Designing a nanobody against a fungal prolyl 4-hydroxylase domain

The target is a prolyl 4-hydroxylase alpha subunit Fe(2+) 2OG dioxygenase domain-containing protein from leotiomyceta: MMEDLQVTRYLEGQQYTNHYDWAANPAARNQTTNRETTFFAVLDVECASCGTRFPKISVDWGVEDERWCNLVDCAAQTELTVRAVAGSAVFWRNLHSDGTGDARTLHAGLPAVGGKKIGLNIWTRRGV

The starting binder is a 118-residue nanobody: QVQLQESGGGLVQAGGSLRLSCAASGSISNVLFAGWYRQAPGKEREFVAAIIAGKGDLYADSVKGRFTISRDNAKNTVYLQMNSLKPEDTAVYYCAVLRYRGGFPFYWGQGTQVTVSS

Structure prediction before any mutation:
Amino acid sequence: MMEDLQVTRYLEGQQYTNHYDWAANPAARNQTTNRETTFFAVLDVECASCGTRFPKISVDWGVEDERWCNLVDCAAQTELTVRAVAGSAVFWRNLHSDGTGDARTLHAGLPAVGGKKIGLNIWTRRGV
Amino acid sequence: QVQLQESGGGLVQAGGSLRLSCAASGSISNVLFAGWYRQAPGKEREFVAAIIAGKGDLYADSVKGRFTISRDNAKNTVYLQMNSLKPEDTAVYYCAVLRYRGGFPFYWGQGTQVTVSS
Repeated sequence: MMEDLQVTRYLEGQQYTNHYDWAANPAARNQTTNRETTFFAVLDVECASCGTRFPKISVDWGVEDERWCNLVDCAAQTELTVRAVAGSAVFWRNLHSDGTGDARTLHAGLPAVGGKKIGLNIWTRRGV
Repeated sequence: QVQLQESGGGLVQAGGSLRLSCAASGSISNVLFAGWYRQAPGKEREFVAAIIAGKGDLYADSVKGRFTISRDNAKNTVYLQMNSLKPEDTAVYYCAVLRYRGGFPFYWGQGTQVTVSS
């Protein structure tokens, strides 16, 4: 089941600090579903280093295809950082197969220095 | 897989108009995003306009008021009406469609050249 689409606008200098898209206790929020997947598309971007950072995911980019560096910050090996590239997107699963939240999906929207970023969030939900 | 083909580009004088078309090989009635990007030589690809499901139309500031995006679901076609064209609108224009089908959501056309002369 897909949640209504969300268009997000980061104006100059705005950021979204570390957070999860999934809820640890949906029942406390009167929710019968939780966000199973996130798809975040960058629609428009003017800022240079305003990507999405996953501080709990490490990647050794030295052993990966060099073309990844067009989409990710290959110098950021201890914290996966996805570049904000117009017309690109990142996808991840928020929940383990048992329905519990995946702590590796902690992420932040980095500050929009040098101009705006417009994103599109697409969340799918599953029953709890 | 959806294939996209742009048409309608060309050479036009500043102040003129062009209408770009993007024909899709499959239905676009259920797409989440249908839009246009452009890329001038030596520049990064930039957003122009989009129709977003449930959210209406979105335009880049540089084209707002001059460009109008629309679509015809019966013809599986997305349009970009470009009025009051300026030399800075010169670029290759790409159609893009977002259709969530298990992982690779954006489909891109091959592009159509628009050249605006002063």

The site is a largely hydrophobic strand surface, including target V7, F39, A41, L43, F91, L120 and I122, bordered by loop residues M2, L5 and K116. The nanobody meets it with all three CDR loops and part of its framework. Every structure and outcome here is computed, not measured.

Numbering runs sequentially along each chain, without an antibody scheme. Replacements are always in the binder and are made on the template, the best design so far.

1. Problem: Binder L98 and P105, in CDR3, both rest on target F39. What do L98Y and P105A do? Solution: Predicted binding is essentially unchanged, so the template stays. Y98 only grazes target A41, L43 and G87, and A105 has no stable partner. Binder F104 gains target F91 while binder F106 shifts to target F39 and A89, so gains may offset losses.

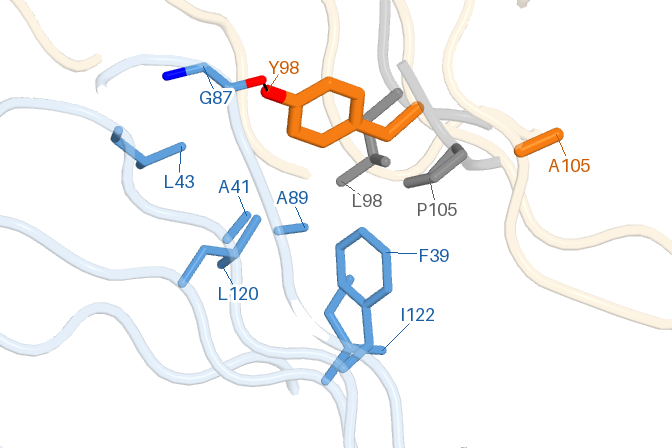
L98Y and P105A near target F39, A41, L43 and G87, with old side chains gray, new ones orange and target residues blue. These views use one predicted model apiece and draw its polar contacts as dashes; the description keeps to bonds found in a majority of the models.

2. Problem: Binder L32, in CDR1, lies against target M2, L5 and I122, and binder L98 against target F39. How do L32I and L98K fare? Solution: The calculation strongly disfavors them. No reliable binding pose emerges. A charge beside F39 is plausibly costly, though isoleucine's different branching may also matter.

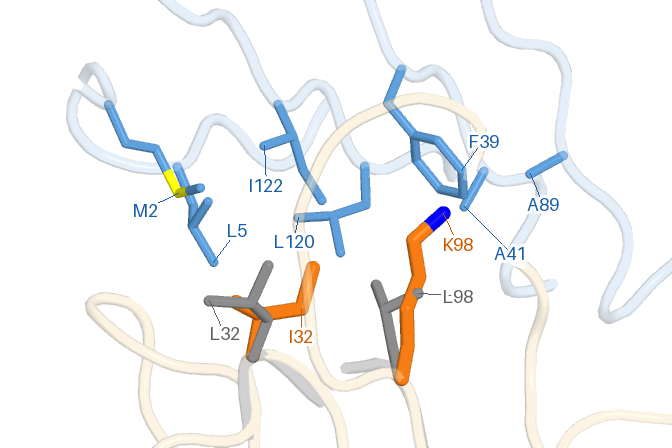
L98K and L32I overlaid on the template's pose, near target M2, L5, F39 and I122.

3. Problem: Binder F106, in CDR3, covers target A41 and G87. What if F106G accompanies L32R, at the contact with target M2, L5 and I122? Solution: The pair is predicted to impair binding severely. The nanobody cannot be placed confidently. Losing an aromatic ring and putting a charge against nonpolar residues could each be responsible.

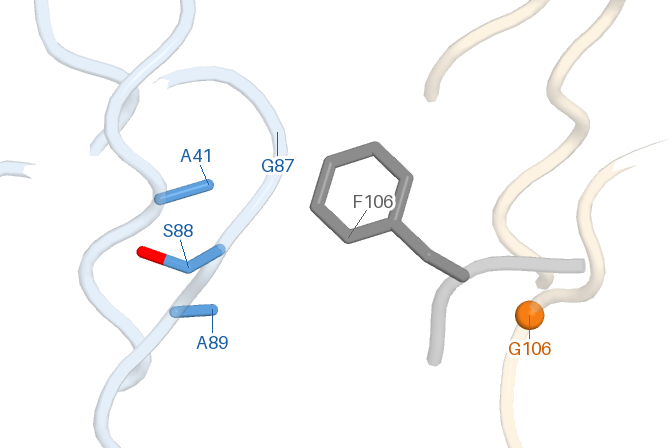
F106G overlaid on the template's pose, near target A41, G87, S88 and A89.

4. Problem: Binder R101, in CDR3, has no lasting target contact. What happens when R101D joins L98Y and P105A, at the positions touching target F39? Solution: This design is favored by the calculation, and all three replacements enter the template. Y98 spans target F39 and I122, A105 brushes F39, and binder F33, F104 and F106 gain target L120, F91 and F39, respectively. Only R101D separates this from design 1, so it makes the difference in this background. Since D101 has no stable partner either, its effect is presumably indirect, through loop shape or charge.

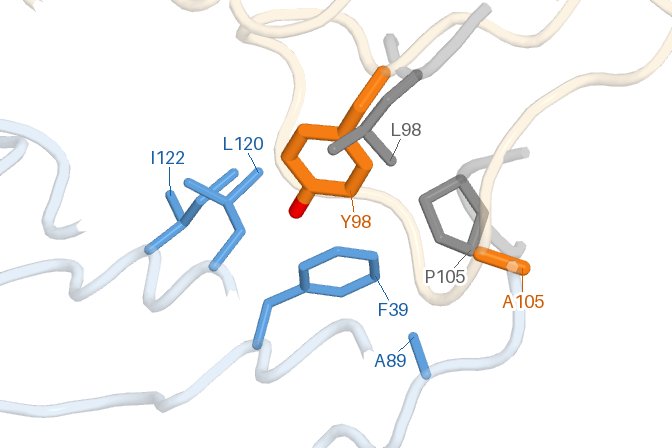
L98Y and P105A beside target F39, A89, L120 and I122.

5. Problem: Binder A53, in CDR2, grazes target L5, while binder Y98 spans target F39 and I122. What follows from A53F and Y98F? Solution: The design is heavily disfavored by the calculation. Both positions keep their contacts, and binder F104 even adds target F39 and I122, so contacts do not explain the result. Either the added bulk or the missing hydroxyl may be at fault.

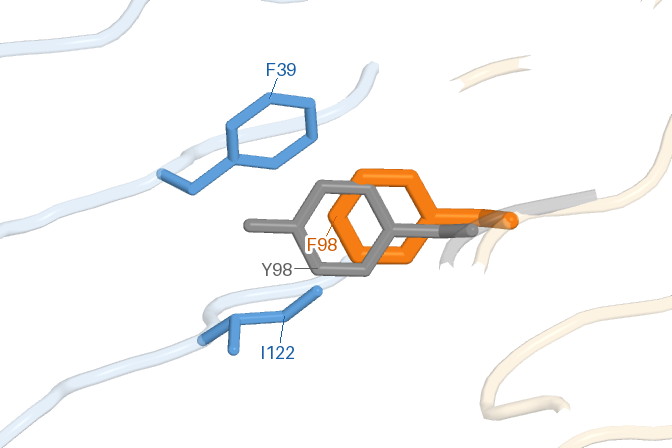
Y98F beside target F39 and I122.

6. Problem: Binder K55, in CDR2, hydrogen-bonds to the backbone of target L5 and touches V7. In CDR3, G102 has no steady partner and A105 skims target F39. What do K55F, G102Y and A105F bring? Solution: Predicted binding is greatly impaired. F55 keeps V7 but cannot form the hydrogen bond, and neither Y102 nor F105 settles on the target. Binder I52 gains target L5, but binder F106 loses target F39. The missing bond may contribute to the decline.

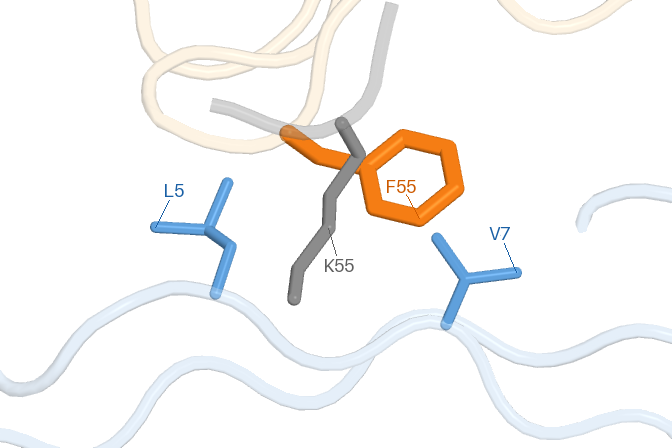
K55F beside target L5 and V7.

7. Problem: Binder L32 contacts target M2, L5 and I122, and binder F104, in CDR3, contacts target F91. What is the effect of L32W with F104I? Solution: The calculation disfavors this pair by a wide margin. W32 keeps the same partners and I104 moves to target F39, while binder Y98, Y100 and F106 lose target I122, M2 and A41, respectively. Tryptophan may crowd CDR3, or the loop may need its ring at 104.

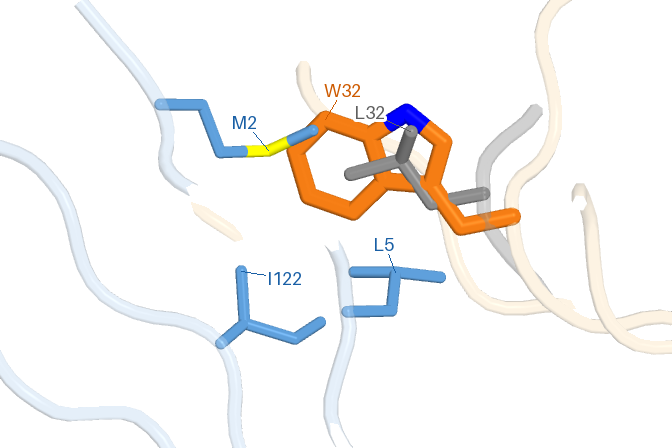
L32W among target M2, L5 and I122.

8. Problem: Binder F33, in CDR1, bridges target L43 and L120. How does F33I fare with F104Y, at the contact with target F91? Solution: A large impairment of binding is predicted. I33 retains only L120, and binder F106 loses target A41, although Y104 adds target F39 and I122. New contacts apparently need not compensate for disturbing established ones.

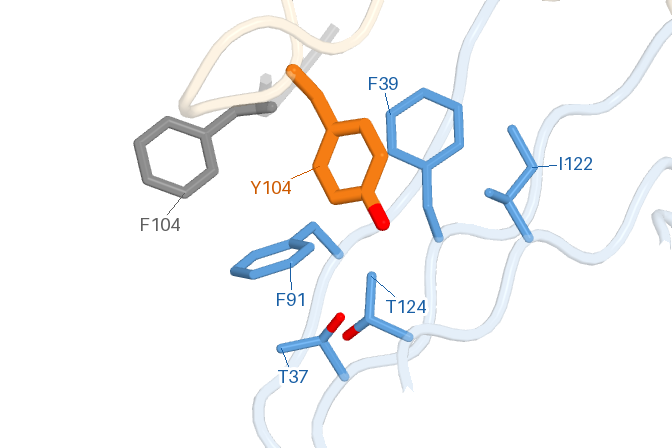
F104Y near target F39, F91 and I122.

9. Problem: Binder L58, in CDR2, lightly touches target R9, L43 and I118. In CDR3, Y100 rests on target M2 and G103 grazes target F39 and F91. What about L58Y, Y100I and G103A? Solution: The design is disfavored by the calculation, though less sharply than the previous one. Y58 turns to target V7, I100 keeps M2, and A103 has no steady contact. Losing glycine's flexibility or redirecting position 58 could account for this.

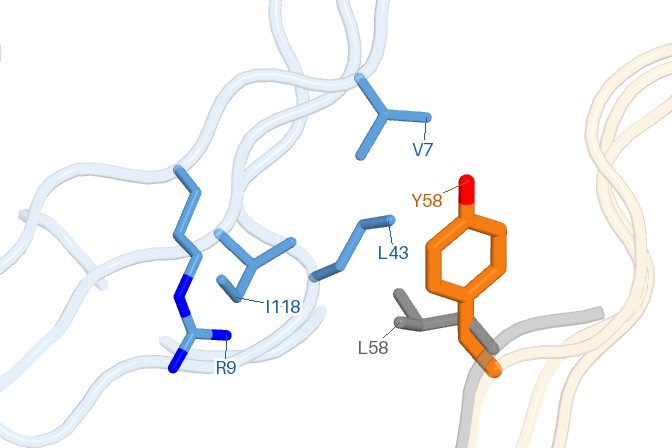
L58Y near target V7, R9, L43 and I118.

10. Problem: Binder F33 covers target L43 and L120, binder L58 skims target R9, L43 and I118, and binder F106 covers target F39, A41 and G87. What comes of F33R, L58V and F106S? Solution: They are predicted to impair binding greatly. No dependable pose is found, probably because charged and polar side chains replace two rings facing a nonpolar surface.

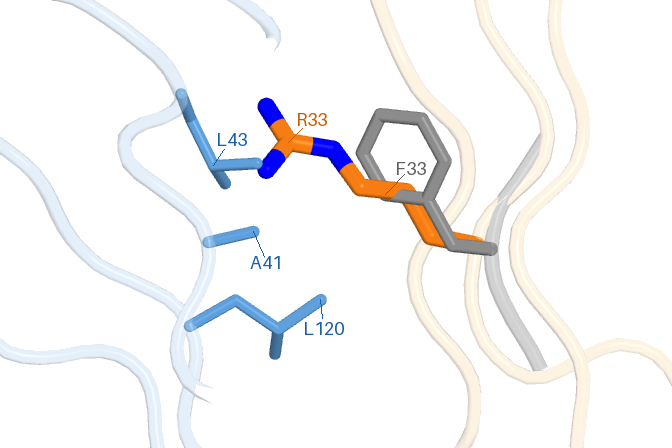
F33R overlaid on the template's pose, near target A41, L43 and L120.

11. Problem: Binder A53 and L58 make only glancing contacts, the first with target L5 and the second with target R9, L43 and I118. How do A53L and L58E perform? Solution: The calculation strongly disfavors them. The complex has no confident arrangement. Glutamate could in principle pair with R9, but may be poorly tolerated beside L43 and I118. As in design 5, bulk at 53 is another suspect.

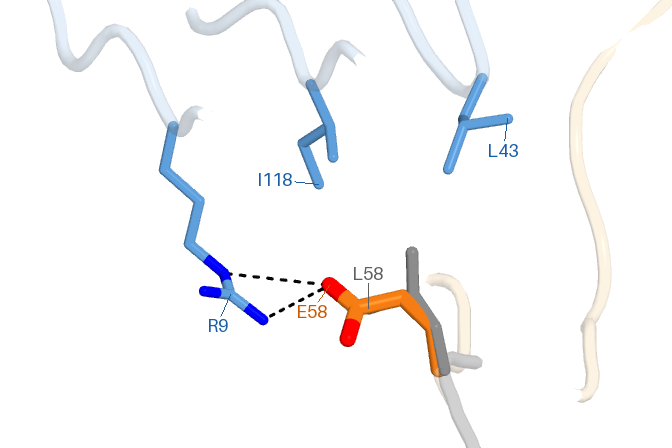
L58E near target R9, L43 and I118.

12. Problem: Binder F33 sits on target L43 and L120, and binder K55 engages the target's L5 backbone and V7. What do F33M and K55V change? Solution: Predicted binding is much impaired. M33 barely reaches its partners, V55 keeps V7 without the hydrogen bond, and binder F106 loses target F39 and A41. These losses seem to outweigh new packing by binder I52, L58 and Y98.

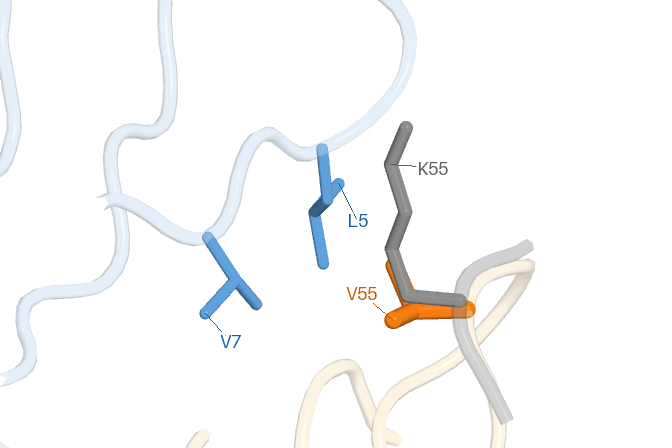
K55V beside target L5 and V7.

13. Problem: Neither binder N30, in CDR1, nor G56, in CDR2, consistently touches the target. What results from N30D and G56D? Solution: The pair is predicted to improve binding, and both join the template. Neither aspartate finds a stable partner, and binder K55 loses target V7, so contacts leave the gain unexplained. Altered charge or loop preferences are possible causes.

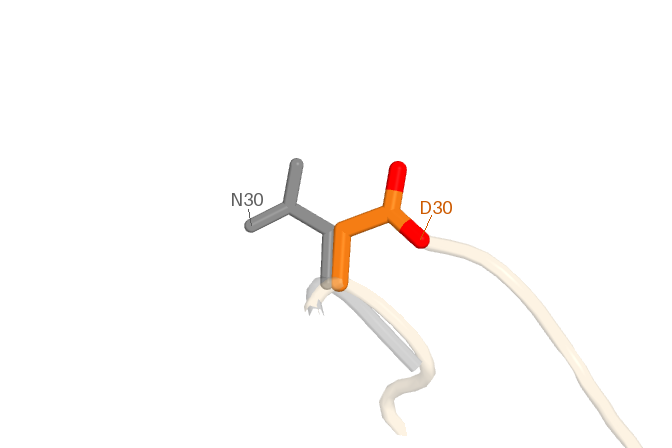
N30D, with no target residue close enough to be drawn.

14. Problem: Binder I52, in CDR2, leans on target V7, and binder Y98 on target F39 and I122. Where do I52F and Y98V lead? Solution: The design is strongly disfavored by the calculation. F52 adds target L43, but V98 no longer reaches I122. Binder F104 leaves target F91 for M2, F39 and I122, and binder F106 loses target F39 and L43. Redistributing bulk may unsettle CDR3.

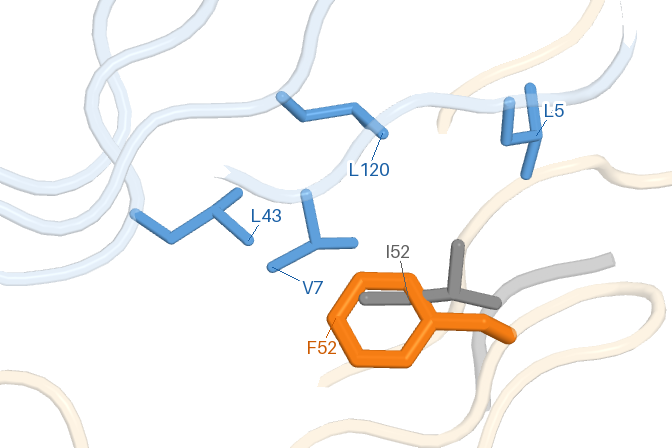
I52F near target L5, V7, L43 and L120.

15. Problem: Binder Y100 now only brushes target M2, while binder F104 rests on target F91. What happens with Y100V and F104Q? Solution: These replacements are predicted to impair binding substantially. V100 packs against M2 and Q104 against F39 and F91, while binder F106 loses target L43. Contacts explain little here, but the two lost rings may help shape the loop.

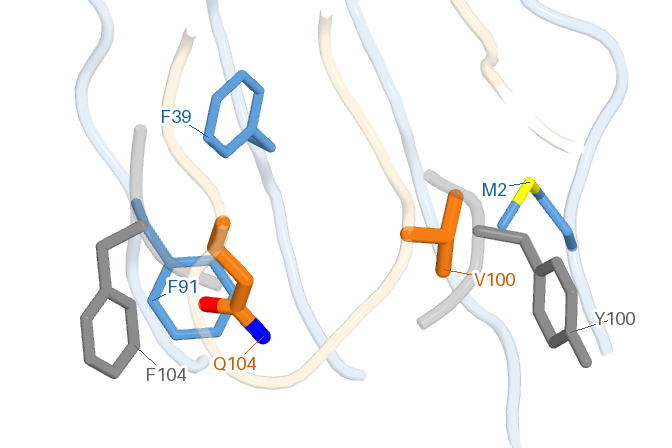
F104Q and Y100V near target M2, F39 and F91.

16. Problem: Binder L32 meets target M2, L5 and I122, binder I52 meets target V7, and binder Y98 meets target F39 and I122. How do L32G, I52V and Y98F fare? Solution: The calculation heavily disfavors the combination. V52 and F98 keep their partners, but G32 merely grazes L5, and binder Y37 loses its packing against target L43. A gap left by leucine is a likely cause, although Y98F also appears in design 5.

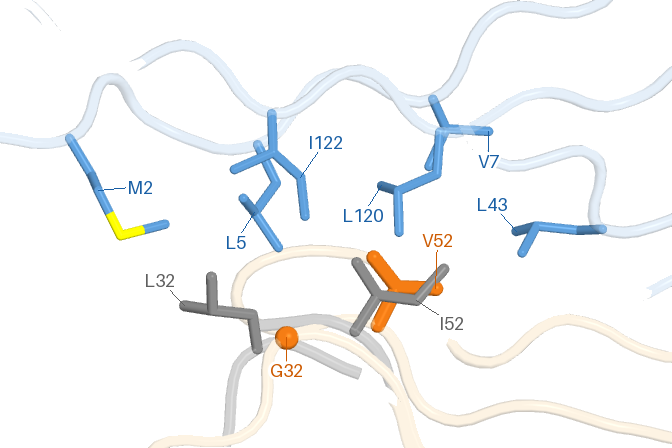
I52V and L32G near target M2, L5, V7 and I122.

The best overall is design 13, carrying N30D, G56D, L98Y, R101D and P105A: QVQLQESGGGLVQAGGSLRLSCAASGSISDVLFAGWYRQAPGKEREFVAAIIAGKDDLYADSVKGRFTISRDNAKNTVYLQMNSLKPEDTAVYYCAVYRYDGGFAFYWGQGTQVTVSS

The calculation strongly favors it over the starting nanobody and models its interface confidently.

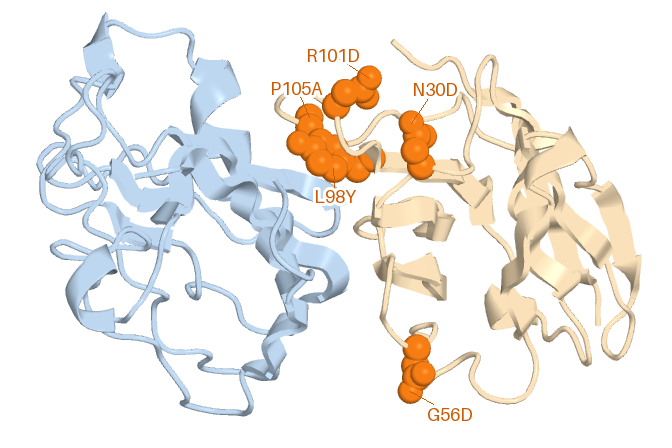
The final complex, with the target pale blue, the binder pale orange and side chains that differ from the start as orange spheres.

The predictions favor a binder that covers this target with closely fitted nonpolar side chains. In CDR1, that means leucine at 32 against target M2, L5 and I122, and phenylalanine at 33 over target L43 and L120. CDR2 supplies isoleucine at 52 for target V7 and lysine at 55 to hydrogen-bond with the target's L5 backbone. CDR3 supplies aromatic rings: Y98 for target F39 and I122, F104 for target F91, and F106 for target F39, A41, L43 and G87.

The framework contacts are never varied. Binder Y37 hydrogen-bonds to the backbone of target L43, binder F47 and W108 add packing, and binder D61 forms a salt bridge with target K116.

The favored designs also place aspartates outside the contact surface, at 101 and jointly at 30 and 56. Disfavored designs put charges on the hydrophobic patch, remove contacting rings, resize 32, enlarge 53 or give up the hydrogen bond at 55. Those changes all come in combinations, so the case for avoiding any single one remains an inference.